The target is the transcriptional repressor NrdR.

Target sequence: MKCPYCGDKETKVVDSRSYSDGNSIKRRRECDLCNKRFNTIEKIFNLPIVVIKKNGEVEEFDRNKIYQGIIRSLVKRSYVQNKVDEMIDEIEREILTNYDGKIHSNVLGDTILEKLFLFDEVAYIRFASVYNKFENLDSFLNTIKEVKKRKRKR

Starting nanobody, numbered sequentially along its chain: ELQLVESGGGLVQAGGSLTVSCAASGRDFRRYYMAWSRQAPGKERELVAGISLFGRTIYADTVKGRFTISRDNAKNTLYLQMNSLKPEDTAMYYCAASNYGLLGGFSVTDYWGQGTQVTVSG

In silico complex, binder last:
Amino acid sequence: MKCPYCGDKETKVVDSRSYSDGNSIKRRRECDLCNKRFNTIEKIFNLPIVVIKKNGEVEEFDRNKIYQGIIRSLVKRSYVQNKVDEMIDEIEREILTNYDGKIHSNVLGDTILEKLFLFDEVAYIRFASVYNKFENLDSFLNTIKEVKKRKRKR
Amino acid sequence: ELQLVESGGGLVQAGGSLTVSCAASGRDFRRYYMAWSRQAPGKERELVAGISLFGRTIYADTVKGRFTISRDNAKNTLYLQMNSLKPEDTAMYYCAASNYGLLGGFSVTDYWGQGTQVTVSG
């Protein structure tokens, strides 16, 4: 693996630990040339997950796109980094186990919204505003009303 | 702690129907993924059906088209409607709840009820 600081082609593993409840291996690496250290995460490469769009077109599941969408919803919120990774790991497992690796985009969106609702209700509202593509005030207010209704029944 | 109590099990003839229920208490029922699992004698526990917070459902292939899971958040109650019952559906049926998701096979760290027996004769 290349060093991200100097571009040297060889780095060595100096420590390995379980990460994301055993779904990944976190490794600490050291560059042979510049001696700087950095972390990598080793995961199963070929998770065969695709997303089926409303128009029927199929695209590959993009974990990084989902991660960035979640992180944007958590701006100025307190959270633990590995808990976001665990949330996405759970989403991936649900797709593999419950949907045979093929999930419609609306079902994926609803799955993310459910995880965010449990994780942070402000992040849930922020994500919903992008995902639902609000065309009018009533669509936005219905989303807020659903959040209030669930919170009020606590 | 979330407490789960199943009811409605019994003896039914093959081809018949039965509804089992699970009453939840102690925590906010609406914040849980809910599931029915079953265990026949000498077999491992298996997921039968699951339902998400927002009503999305999954089913085991062996029950798809015959069983229907539903939830009533106002009554804190989970249901399993079982139609076209077969002798191989004979098992102890367990209610389960999770904060994490609709995963196959809820873990021992999730909430479980005591079970209700369903016996299909014929």

All structures and binding effects described here were predicted by computation, and none was measured experimentally.

The first variant carried R30S in the binder's CDR1 and was predicted to bind more tightly than the starting design. The arginine had hydrogen-bonded to the backbone of target K149 and lain against R150 and K153, whereas serine only grazed K153. Taking a positive charge away from this basic stretch may have helped, though the contacts alone did not explain the gain. R30S was carried forward.

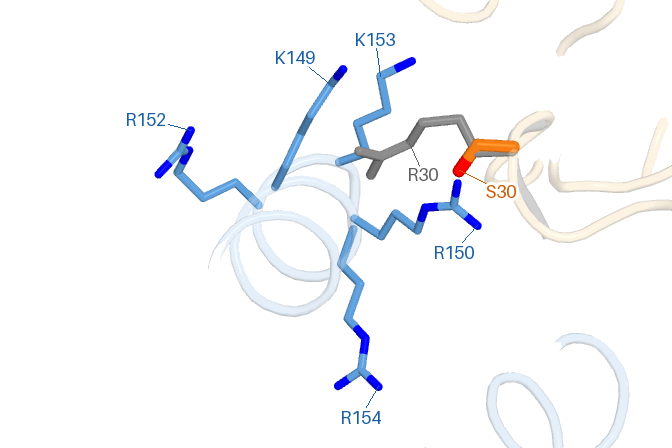
R30S, with the old side chain in gray, the new one in orange and target residues, including K149, R150 and K153, in blue. In every panel, a dashed line is a polar contact in that particular model; the text follows the consensus of the predictions, so the two can differ.

Adding R56I, I58W and F106E was predicted to weaken binding greatly. Binder R56 had formed a salt bridge with target E114 and hydrogen bonds with Y99 and T111. Binder I58 had rested against target N98, while F106 had no stable partner. The variant could not be placed reliably on the target. Losing the arginine's polar network was a plausible cause, but the edits were not separated, and all were dropped.

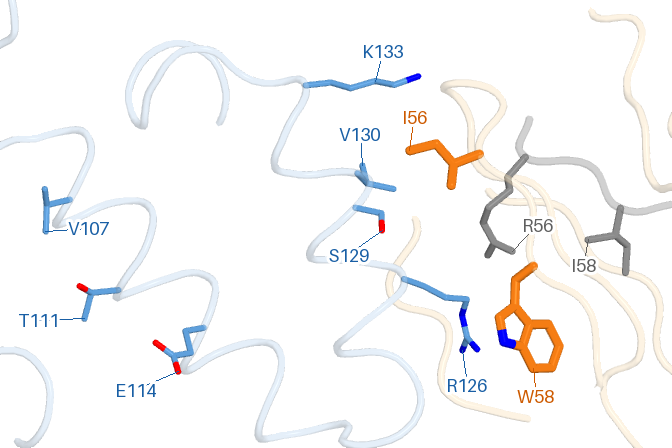
R56I and I58W, shown with target residues including V107, T111 and E114.

In CDR3, Y100H, L103Y and G105D together were predicted to strengthen binding. Histidine preserved position 100's contact with target E90 and its backbone hydrogen bond to K115. Binder Y103 lay against target R93 and E94, as leucine had, but also reached E90 and hydrogen-bonded to its backbone. Binder D105 formed a salt bridge with target R93 where glycine had made no lasting contact, and binder S107 gained a hydrogen bond to the same arginine. The added polar contacts probably suited this charged helix, and the variant became the best design so far.

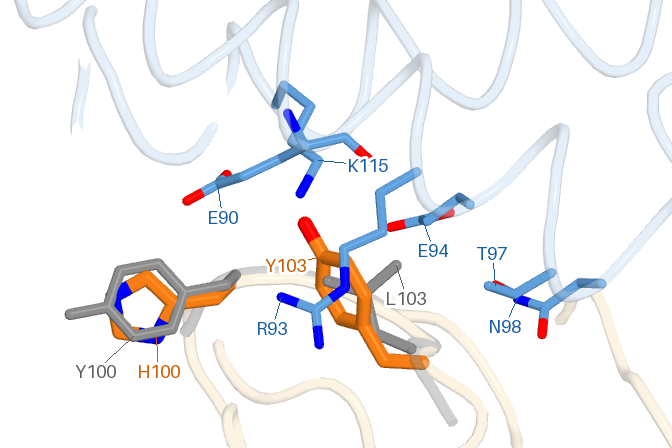
L103Y and Y100H, with target E90, R93, E94 and K115.

Y103R alone left predicted binding about the same and was not kept. The arginine gave up tyrosine's contacts with target E90 and E94 and sat against the like-charged R93, which lost its bonds to binder D105 and S107. These changes looked unfavorable and did not explain the neutral result, a warning that a modelled contact need not be an essential one.

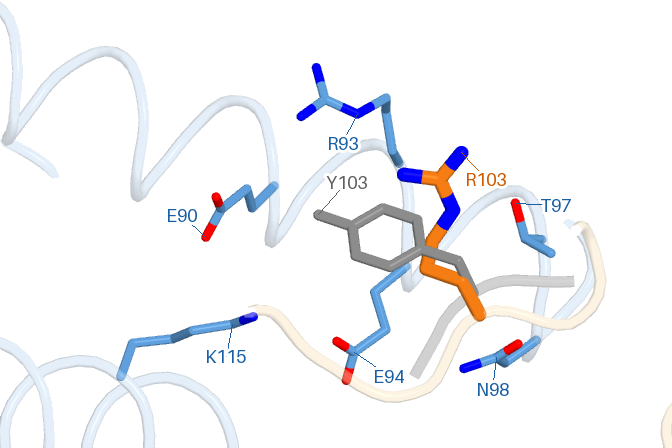
Y103R, with target E90, R93 and E94.

The combination of H100R, L102I and Y103L also made little difference to predicted binding. Binder R100 formed a salt bridge with target E90 but lacked the backbone hydrogen bond to K115. Position 102 lost its backbone bond to target N98, position 103 lost its hold on target E90 and R93, and both now only brushed E94. The new charge pair may have offset these losses. The best design so far was unchanged.

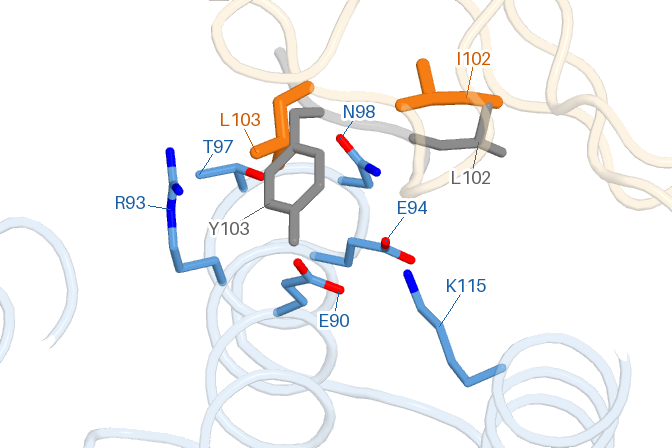
Y103L and L102I, with target E90, R93, E94 and N98.

A variant with L53N, L102Y and S107E was predicted to bind far more weakly. Binder L53 had nestled against target E114, F117 and L118, while the binder's L102 backbone and S107 had hydrogen-bonded to target N98 and R93, respectively. No dependable arrangement emerged for the new complex, and the edits were discarded. A polar asparagine may have been a poor match for the hydrophobic F117 and L118, although either other edit could have contributed.

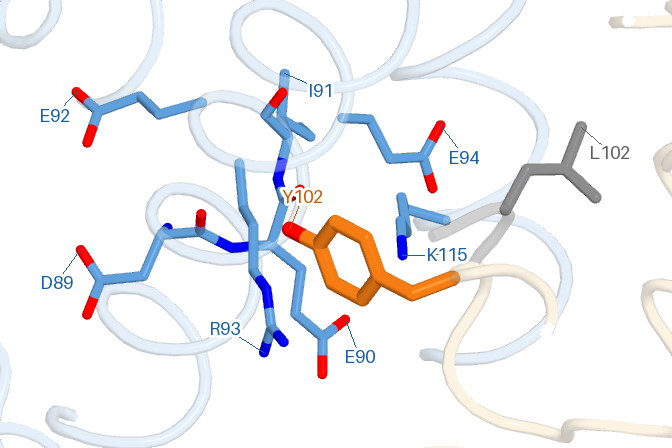
L102Y, with the variant laid onto the earlier design's pose, beside target E90, R93 and E94.

The single edit Y103E was predicted to weaken binding. Glutamate formed a salt bridge with target R93, but tyrosine's contacts with E90 and E94 disappeared, as did the hydrogen bond from binder S107 to R93. Since arginine had been tolerated here with similar losses, the acidic E90 and E94 flanking R93 may have disfavored another negative charge. Tyrosine stayed.

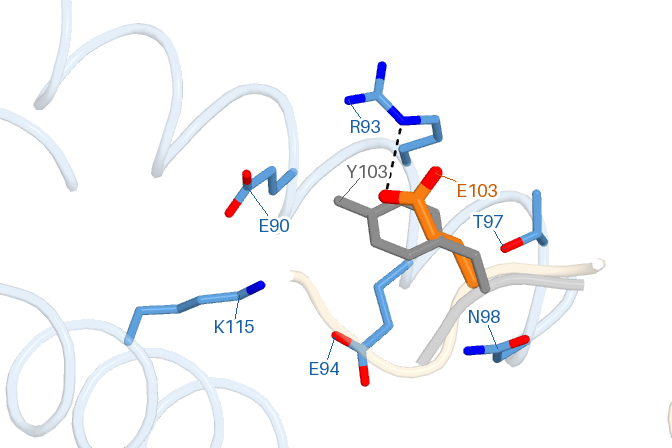
Y103E, with target E90, R93 and E94.

Weaker binding was also predicted for Y33W, I58M and Y103R together. The larger ring at binder position 33 extended its contact from target E114 to K115 and L118, and M58 met target N98 much as isoleucine had. Binder R103 again sat against target R93, whose bonds to binder D105 and S107 were lost. In CDR2, L53 gained a backbone hydrogen bond to target E114, while R56 touched target V107 and lost a salt bridge it had been making with E94. Because Y103R alone was neutral, the cost probably came from the other edits or from the combination. None was retained.

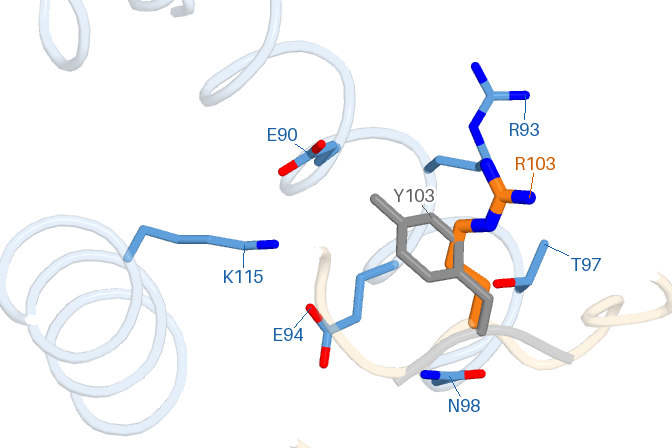
Y103R, with target R93 and nearby E90, E94 and T97.

With Y33V, G101R and Y103F, predicted binding fell sharply. Binder Y33 had leaned on target E114, and G101 had skimmed E94 and K115, but neither replacement held a stable contact. The binder shifted, bringing its F103 backbone into hydrogen bonds with target E94 and N98 and its L102 against E90 and R93. The backbone bonds from binder H100 and L102 were lost, along with the D105 salt bridge. Removing a ring and replacing a flexible glycine with a bulky residue may have disturbed the fit, and the variant was set aside.

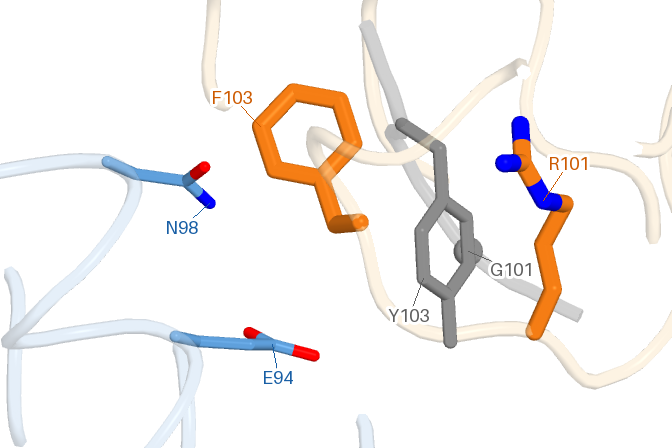
Y103F and G101R, with the old binder laid onto the new pose, beside target E94 and N98.

The variant carrying S30R, L102I and F106L was predicted to bind more tightly. The restored R30 now lightly touched target F117 and E146 rather than the basic stretch, where S30 had by then no steady partner. Binder L106, like the phenylalanine before it, made no lasting contact. Binder I102 traded a backbone bond to target N98 for packing along E90, R93 and E94, while Y103 let go of E90 and R93. New hydrogen bonds involving backbone atoms joined binder R31, L53 and G101 to target L118, E114 and K115, respectively. The gain may have reflected this wider resettling of the loops, and all three edits passed into the best design so far.

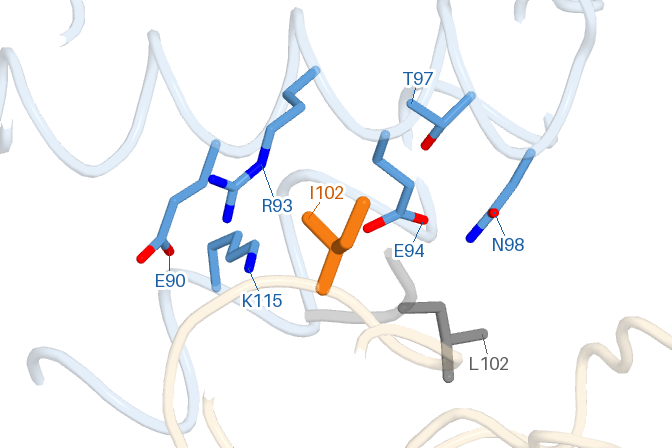
L102I, with target E90, R93, E94 and N98.

Introducing F54W, R56S and I102Y was predicted to weaken binding severely. Binder F54 had fitted against target L113, E114 and Y124, and R56 had bridged target E94 and E114 while hydrogen-bonding to Y99 and T111. Binder I102 had lined the helix around target R93. The variant had no trustworthy bound position, so crowding by the larger rings and loss of the arginine's bonds remained only possible explanations. The edits were dropped.

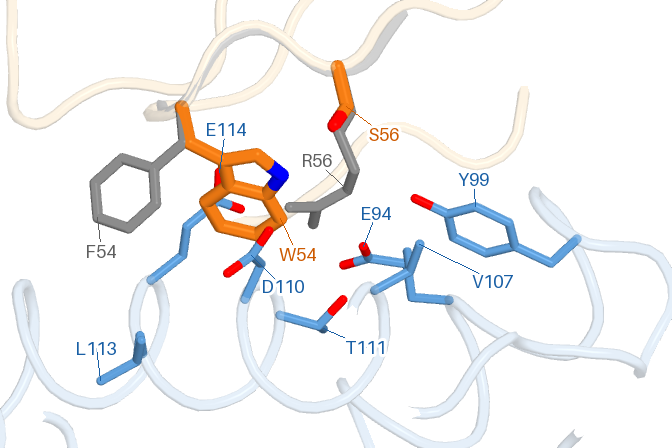
F54W and R56S, with the variant laid onto the earlier design's pose, beside target E94, Y99, T111, L113 and E114.

Y33D, F54Y and R56N likewise gave much weaker predicted binding and were not kept. Binder Y33 had been hydrogen-bonding to target K115 and resting on L118. The new complex was too uncertain for its contacts to be read. In chemical terms, the edits replaced that ring with an acid, added a hydroxyl to the ring facing target L113 and Y124, and removed the charge paired with target E94 and E114. Any of these could have mattered.

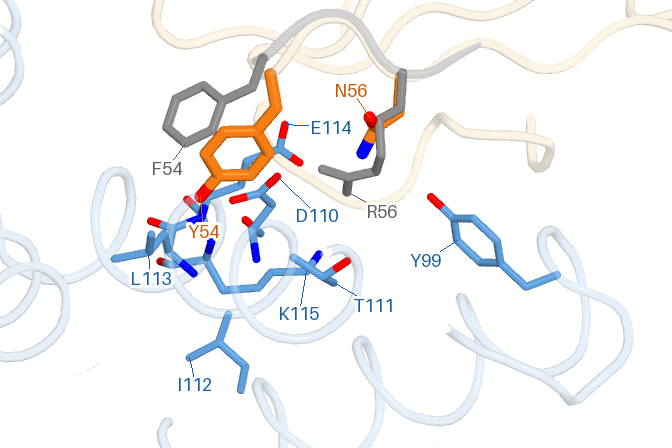
F54Y and R56N, with the variant laid onto the earlier design's pose, beside target Y99, T111, L113 and E114.

On its own, R56S was predicted to weaken binding. Serine only grazed target Y99 and V107, replacing none of arginine's salt bridges or hydrogen bonds. Binder I58 gained contact with target Y99, but in CDR3, G101, I102 and Y103 lost their respective links to target K115, E90 and Y99. This isolated edit suggested that arginine's reach and charge mattered, perhaps also in seating the neighboring loop. R56 was retained.

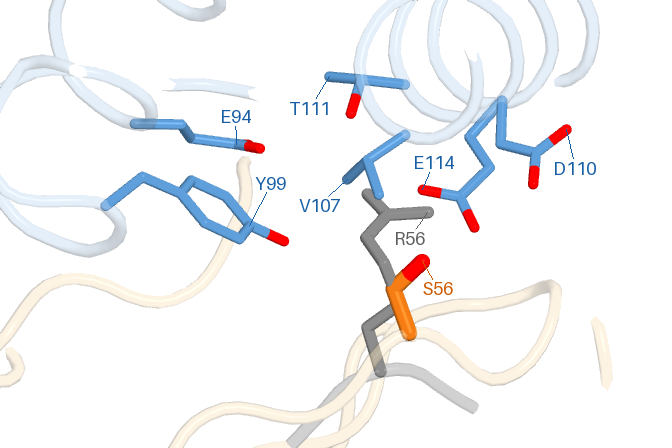
R56S, with target E94, Y99, V107, T111 and E114.

For R30Y, S52K and I102K, the prediction was far weaker binding. Binder Y30 made fuller contact than arginine had, lying against target F117 and R150. Binder K52 replaced serine's hydrogen bond to target E114 with salt bridges to E94 and E114, but R56 lost its bonds to target E94, Y99 and T111 and turned to V107 and D110. Binder K102 exchanged isoleucine's packing for a positive charge near target R93. Repulsion there and competition with R56 may have outweighed the new contacts, and the variant was rejected.

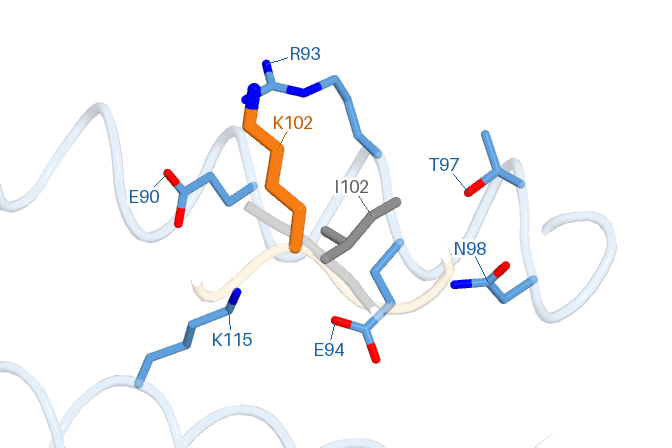
I102K, with target E90, R93 and E94.

A variant combining S52Y, N99G and I102Q was predicted to bind about as tightly as the best design so far. Binder Y52 lay against target E114 instead of hydrogen-bonding to it, and bonded to target N98 and Y99. Binder position 99 remained in only light contact, while Q102 kept the packing against target R93 and E94 but not E90. Binder R56 switched a salt bridge from target E94 to D110, and the G101 backbone switched from target K115 to E94. Gains and losses appeared to balance, and the edits were not adopted.

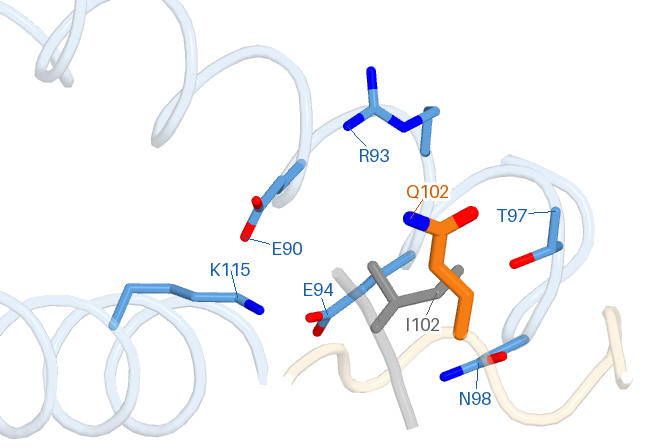
I102Q, with target E90, R93 and E94.

The best design overall was the one produced by S30R, L102I and F106L. With position 30 back to arginine, it differed from the start by Y100H, L102I, L103Y, G105D and F106L. It was predicted to bind far more tightly than the starting nanobody, with a confidently modelled interface.

Final sequence: ELQLVESGGGLVQAGGSLTVSCAASGRDFRRYYMAWSRQAPGKERELVAGISLFGRTIYADTVKGRFTISRDNAKNTLYLQMNSLKPEDTAMYYCAASNHGIYGDLSVTDYWGQGTQVTVSG

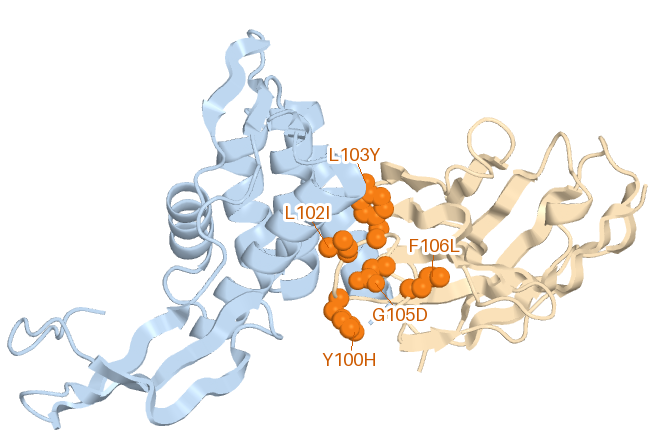
The whole final complex, with the target in pale blue, the binder in pale orange and side chains that differ from the start as orange spheres.

Against NrdR, the predictions favored a long, positive side chain at binder position 56, where arginine linked target E94, E114, Y99 and T111. Beside it, the best design kept a small polar S52 bonded to target E114, and hydrophobic L53 and F54 covering target L113, F117, L118 and Y124. In CDR1, R31 paired with target E121, and aromatic Y33 met K115 and L118. Of these binder positions, only 56 was tested alone, and 31 was never varied.

In CDR3, the predictions favored glycine at 101, with its backbone bonded to target E90 and K115, an uncharged residue such as isoleucine at 102 along target E90, R93 and E94, and tyrosine at 103 against target E94, N98 and Y99. They argued most directly against serine at 56 and glutamate at 103. Combined edits also cautioned against lysine at 52 or 102, arginine at 101, and replacing Y33, L53 or F54. On this surface of mixed charges, a new salt bridge did not by itself ensure tighter predicted binding, especially when existing contacts were lost along the way.